# A minibinder against an acyl carrier protein

A serine in an Asp-Ser-Leu motif, where acyl carrier proteins typically bear their phosphopantetheine arm, marks one end of the binding site on the target, an acyl carrier protein from Rhodospirillales. All structures here are computed, and each outcome is a model's assessment of a predicted interface, not a measurement.

Target sequence: MLPLQDIRTGVVTALARTTDAPETGVNLSGTLDQLGVDSLAFLRLKLILEKTFGVGLPDDFGDRLATGNDVVACVADALKSPVL

Starting binder, 94 residues: SEALDAVIAEILAALARGEISKDAIREDIERLKEFDDPEARRFRRRAEALLEMYELVTEDKDGAEELTESEERTLRRYAGLLARDAAAFLRRRR

In silico complex, binder last:
Amino acid sequence: MLPLQDIRTGVVTALARTTDAPETGVNLSGTLDQLGVDSLAFLRLKLILEKTFGVGLPDDFGDRLATGNDVVACVADALKSPVL
Amino acid sequence: SEALDAVIAEILAALARGEISKDAIREDIERLKEFDDPEARRFRRRAEALLEMYELVTEDKDGAEELTESEERTLRRYAGLLARDAAAFLRRRR
Repeated sequence: MLPLQDIRTGVVTALARTTDAPETGVNLSGTLDQLGVDSLAFLRLKLILEKTFGVGLPDDFGDRLATGNDVVACVADALKSPVL
Repeated sequence: SEALDAVIAEILAALARGEISKDAIREDIERLKEFDDPEARRFRRRAEALLEMYELVTEDKDGAEELTESEERTLRRYAGLLARDAAAFLRRRR
């Protein structure tokens, strides 16, 4: 199981890549809107996260997410139940 | 302009038919570059993002390997949102 800090780091990289922004500008406490993630960018984010962590994310991924920290929690949950 | 509207209408029609390929998207990007128009730049950037998503999901596959159902659904959802943007653009210009 990846440590939480490694999950956070990977999510920061994915958000930066999704929004074409520097990693230093990514604040996980910010809302996805504040981070620049609109509906189209969100679909890019989903694919980048699945590839980065080797997990499947649900089709409704993002329906209840508000912040970057919520993304971290979702990835962490996906890693707990991969292909066991 | 009427020329841009025609290009957007053709892109919308192709997206609505589900005929989406890397080559078609690349051609759409090149056609949109011909316009000095903020909406053309917006559609171009979104088409470029779609192309990047295709490249991402095919990066580890050889030419014979199919996309997963999840990958295909995500790409189609993106294309659908782009089609809705195109339709809204054309409606505003009536």

The binder lays its helices 3 and 4 against a target helix, where Leu40, Leu43, Leu47 and Ile48 are flanked by charged side chains. Mutations are always in the binder, and each trial modifies the current lead, initially the starting design.

## The nonpolar center and its rim

What does M53N+D60L do to the starting design?

It scores far below it. Met53 in helix 3 rests on target Leu43, Arg44 and Leu47, while Asp60 in the following loop forms a salt bridge with target Lys51. The variant has no reliable pose. A short polar amide probably suits the leucines poorly, and Leu60 cannot pair with a charge, but the effects cannot be separated.

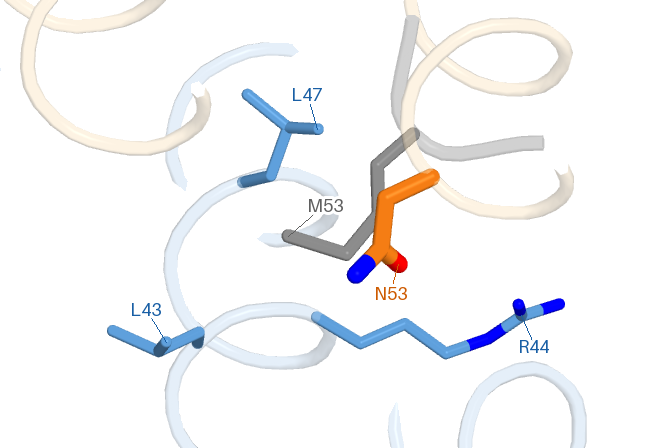
M53N beside target Leu43, Arg44 and Leu47, with the old side chain gray, the new one orange and target residues blue. Dashes in these pictures mark polar contacts in a single prediction; a bond that most other predictions lack is treated as absent in the text.

How does E52Q+L56Q+E59A+L81I fare?

This variant falls below the current lead and cannot be placed with confidence. In the lead, Glu52 pairs with target Arg17 and Arg44, Leu56 covers target Leu47, Ile48 and Lys51, and Leu81 meets target Ser39 and Leu40. Binder Glu59 only grazes Lys51. The glutamines remove a charge and a hydrophobic surface, either of which could matter.

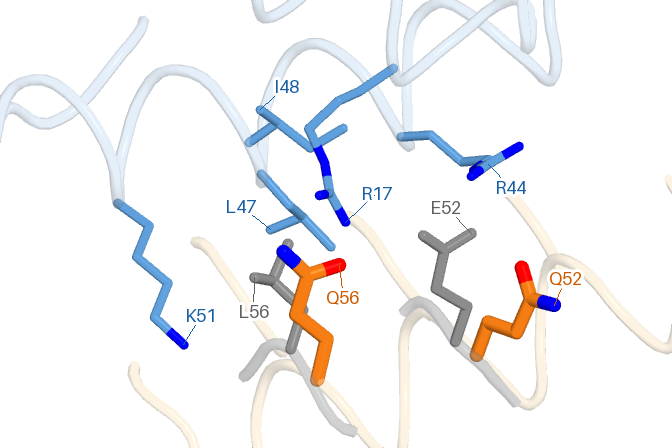
L56Q and E52Q with target Arg17, Arg44, Leu47, Ile48 and Lys51.

## Around target Leu40 and Leu43

What happens with D85R, in helix 4?

The design scores above the current lead and replaces it. Asp85 hardly reaches target Leu40, whereas arginine lies against that leucine and makes a salt bridge with target Asp38. This mutation stands alone, so the credit is its own, probably because a long, positive side chain serves both neighbors.

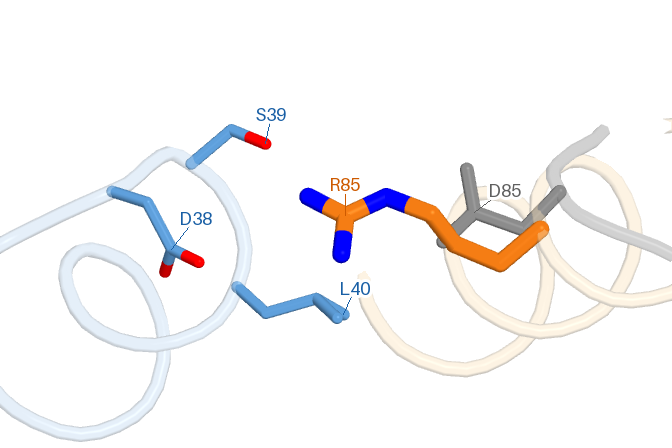
D85R with target Asp38, Ser39 and Leu40.

Where does T74I+R77H land?

It lands far below the current lead. In helix 4, Thr74 touches target Leu43 and Leu47 and hydrogen-bonds to target Lys46. Arg77 lies on Leu43 and bonds to the backbone of target Asp59. Isoleucine lacks the hydroxyl and histidine the reach, which may explain why no dependable pose emerges.

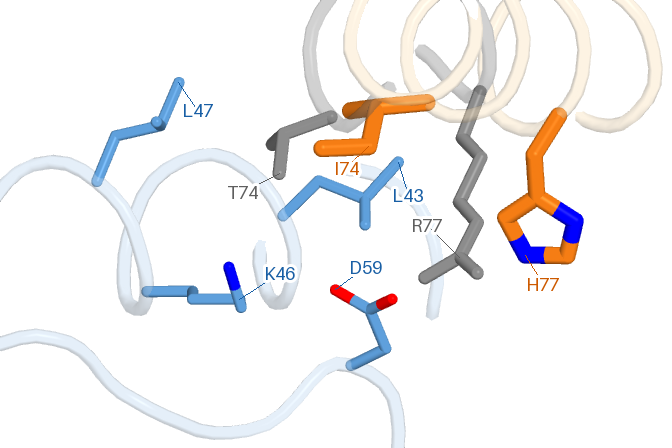
T74I and R77H with target Leu43, Lys46, Leu47 and Asp59.

What comes of R44A+R46H, in helix 3?

The pair scores above the current lead and is carried forward. Binder position 44 has no lasting target contact either way, and His46 sits on target Leu40 as Arg46 did. Met53 loses its contact with target Leu43. The contacts do not explain the gain.

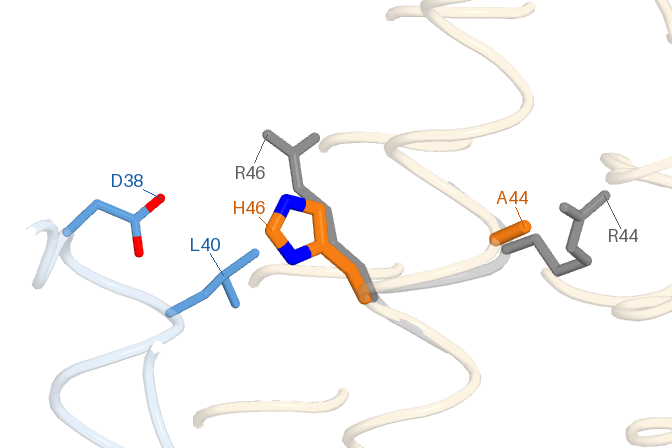
R46H and R44A with target Asp38 and Leu40.

## Along helices 3 and 4

How does L56F+S70L compare?

It scores far below the current lead, with no trustworthy pose. Leu56 had been nestled against target Ile48 and Lys51, and Ser70, in helix 4, hydrogen-bonded to target Lys46. The ring may be too bulky, or the lost hydroxyl may be responsible.

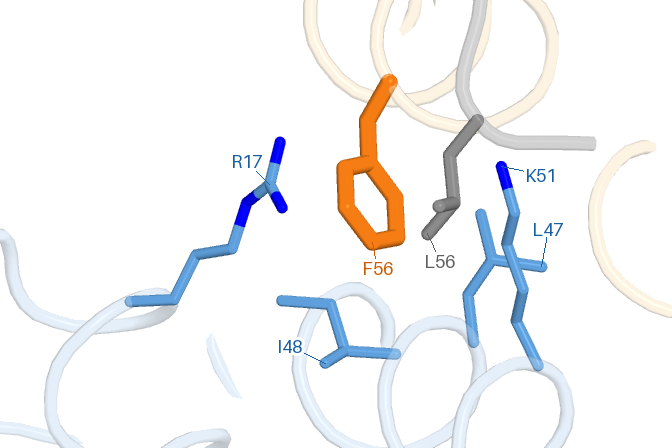
L56F with target Arg17, Leu47, Ile48 and Lys51.

What about T58M+G80A, one in each helix?

This design ranks above the current lead and takes over. Neither position touches the target steadily, before or after. Methionine and alanine favor helices more than threonine and glycine do, so a steadier scaffold is a possible explanation.

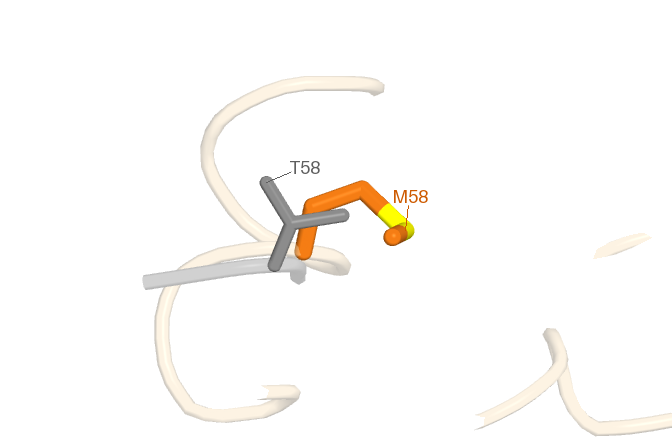
T58M, with no target residue near enough to draw.

What follows from L82I+R85S, in helix 4?

The score drops far below the current lead's, and the pose becomes uncertain. Leu82 merely brushes target Leu40, while Arg85 both covers it and pairs with target Asp38. Serine is short and uncharged, making it the likelier cause, though the isoleucine is not tested alone.

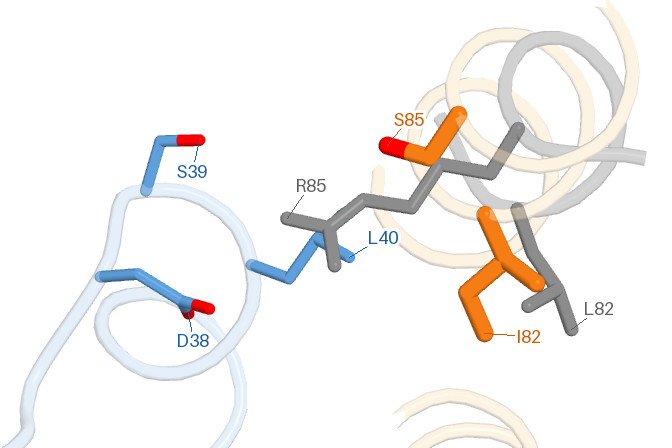
R85S and L82I with target Asp38, Ser39 and Leu40.

## Target Lys51, the rim and the outer surface

How does I25L+E34G+V57A+R94N perform?

It scores above the current lead, and all four mutations are kept. Only position 57, in helix 3, contacts the target. Alanine retains valine's packing on target Leu47 and adds a backbone hydrogen bond with target Lys51. That lysine also gains a backbone bond with binder Glu59 and a salt bridge with Glu71, but loses Asp60 and has the like-charged Lys61 nearby. Thr74 leaves target Leu47. The smaller alanine may permit this rearrangement, but its contribution is not isolated.

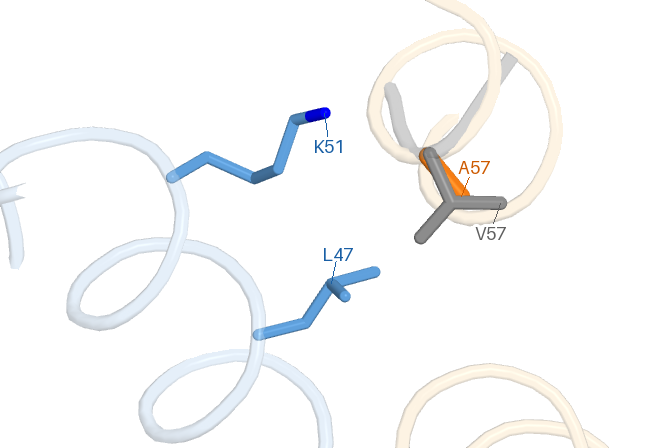
V57A with target Leu47 and Lys51.

What is the effect of E52V+L56Q?

The variant comes in far below the current lead. Valine gives up Glu52's salt bridge with target Arg44. Gln56 makes a backbone hydrogen bond with target Lys51 but loses leucine's packing on it and on target Leu47 and Ile48. Binder Asp60 and Thr74 regain polar contacts with target Lys51 and Lys46, respectively, which apparently cannot compensate.

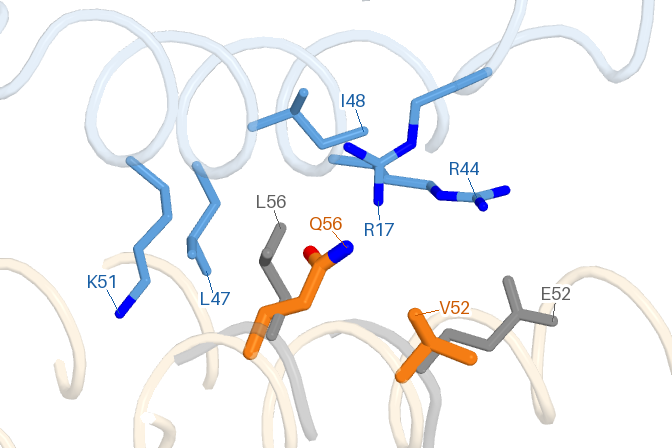
L56Q and E52V with target Arg17, Arg44, Leu47, Ile48 and Lys51.

Where does E59I+R77A leave the design?

It scores about level with the current lead, which stays. Ile59 only skims target Lys51, losing the backbone bond, and Ala77 still touches target Leu43. Neither original side chain seems essential here, which suggests that lost reach alone may not explain the T74I+R77H result.

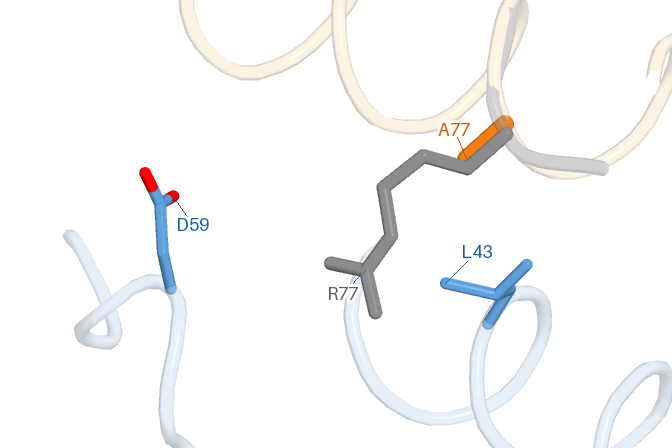
R77A with target Leu43 and Asp59.

And R41K+E69P?

The score is essentially unchanged, so the pair is not adopted. These positions, in helices 3 and 4, make no steady target contact in either form. Proline can disrupt a helix, but seems tolerated this near the start of helix 4.

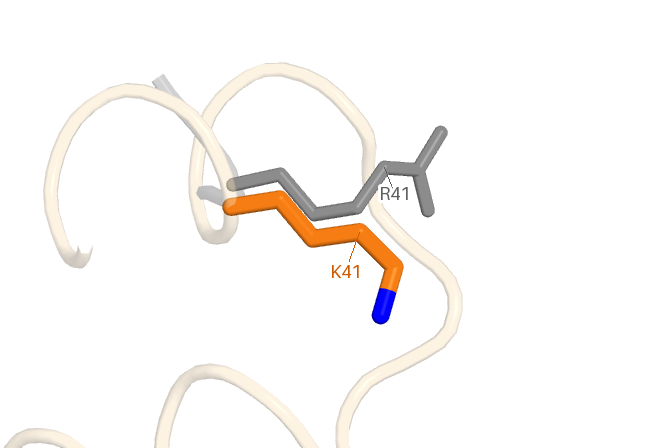
R41K, with no target residue close enough to show.

## The aromatic contact and the salt bridges

What does H46L+R77K+Y78R+R85N produce?

The result is far below the current lead. Leu46 and Asn85 lose touch with target Leu40, and the bridge to target Asp38 disappears. Arg78 keeps Leu40 but gives up the tyrosine's contact with target Leu43. Lys77 stays on Leu43 and bonds to the backbone of target Asp59. Elsewhere, binder Arg45 parts from target Asp20 and Ala49 from target Arg44, while binder Glu59 pairs with target Arg17. Thinner coverage of Leu40 plausibly contributes.

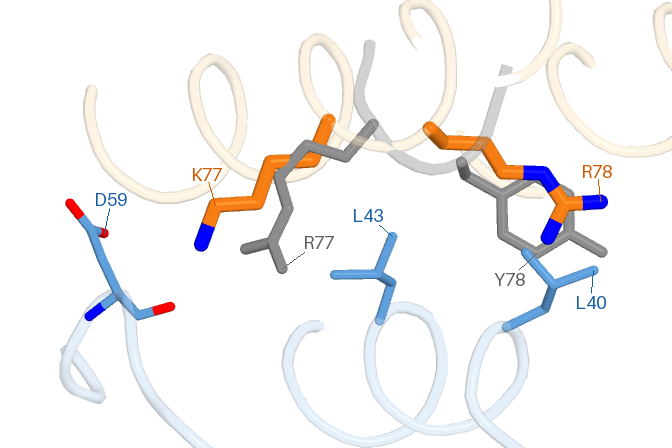
R77K and Y78R with target Leu40, Leu43 and Asp59.

How does E52D+Y78T+L82G+R85E turn out?

It too scores far below the current lead. Asp52 preserves the bridge with target Arg44, but Thr78 scarcely reaches target Leu40 and Leu43. Gly82 and Glu85 make no steady contact, and the glutamate may be repelled by target Asp38. Binder Arg45 and Ala49 again lose their partners. Smaller side chains probably leave the leucines underpacked.

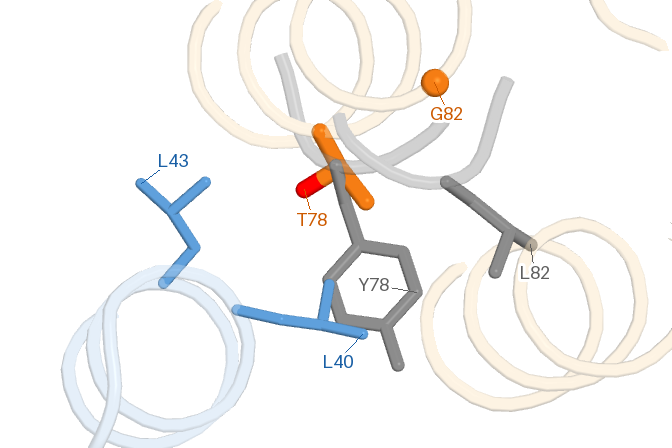
Y78T and L82G with target Leu40 and Leu43.

What is the outcome of R45P+M53K+L56F+R85S?

The design sits far below the current lead and has no convincing pose. The mutations remove the arginines paired with target Asp20 and Asp38, and replace both Met53 and Leu56 over target Leu47. A proline within helix 3 or a charge against that leucine could each be damaging.

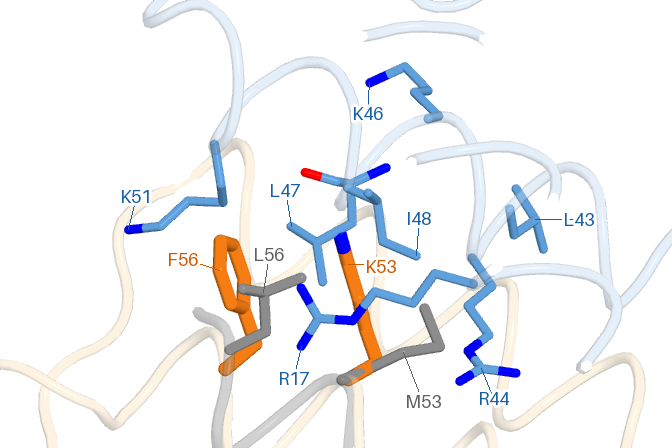
L56F and M53K, overlaid on the earlier design's pose, with target Arg17, Leu43, Arg44, Lys46, Leu47, Ile48 and Lys51.

How does E52D+R73S score?

It scores below the current lead. Asp52 still pairs with target Arg44, but Ser73, in helix 4, loses arginine's salt bridge with target Asp59. Binder Arg45 also moves away from target Asp20 and Arg44. The lost charge pairs are a plausible cause, though the shorter acid may contribute.

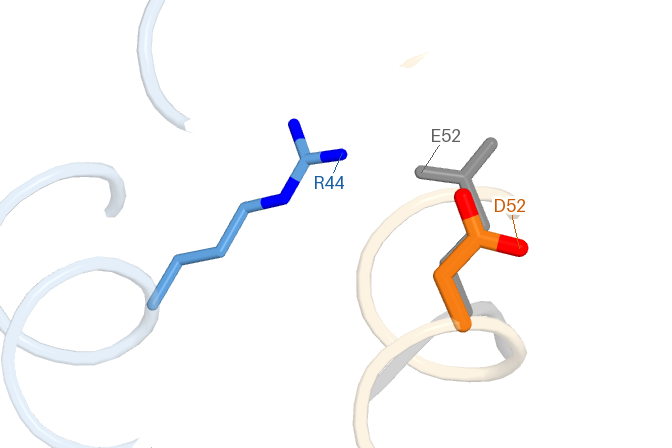
E52D with target Arg44.

## What the target wants

The best design emerges from the ninth trial and scores far above the start. It carries I25L+E34G+R44A+R46H+V57A+T58M+G80A+D85R+R94N.

Final sequence: SEALDAVIAEILAALARGEISKDALREDIERLKGFDDPEARRFARHAEALLEMYELAMEDKDGAEELTESEERTLRRYAALLARRAAAFLRRRN

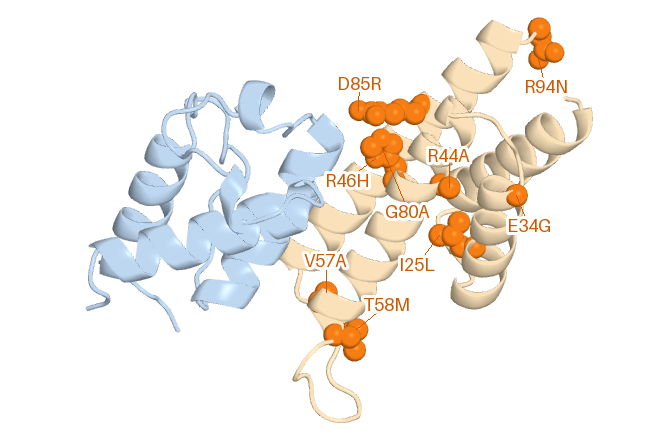
The final complex, with the target pale blue, the binder pale orange and side chains that differ from the start as orange spheres.

The predictions favor nonpolar cover for the target's exposed leucines. Binder Met53, Leu56 and a small Ala57 lie over target Leu47, while Tyr78 spans target Leu40 and Leu43, supported by His46, Thr74 and Leu81.

Around this center, they favor complementary charges. The clearest case is binder Arg85, which reaches target Asp38 while covering Leu40. Binder Arg45 and Arg73 meet target Asp20 and Asp59, Glu52 and Glu71 meet target Arg44 and Lys51, and Ser70 offers a hydroxyl to target Lys46. Binder positions 41, 59, 69 and 77 appear more forgiving.

The predictions disfavor short or acidic residues at binder position 85, polar ones at 53, glutamine or phenylalanine at 56, and replacing the ring at 78. Most of these warnings rest on combined mutations, so the overall pattern is firmer than any single substitution.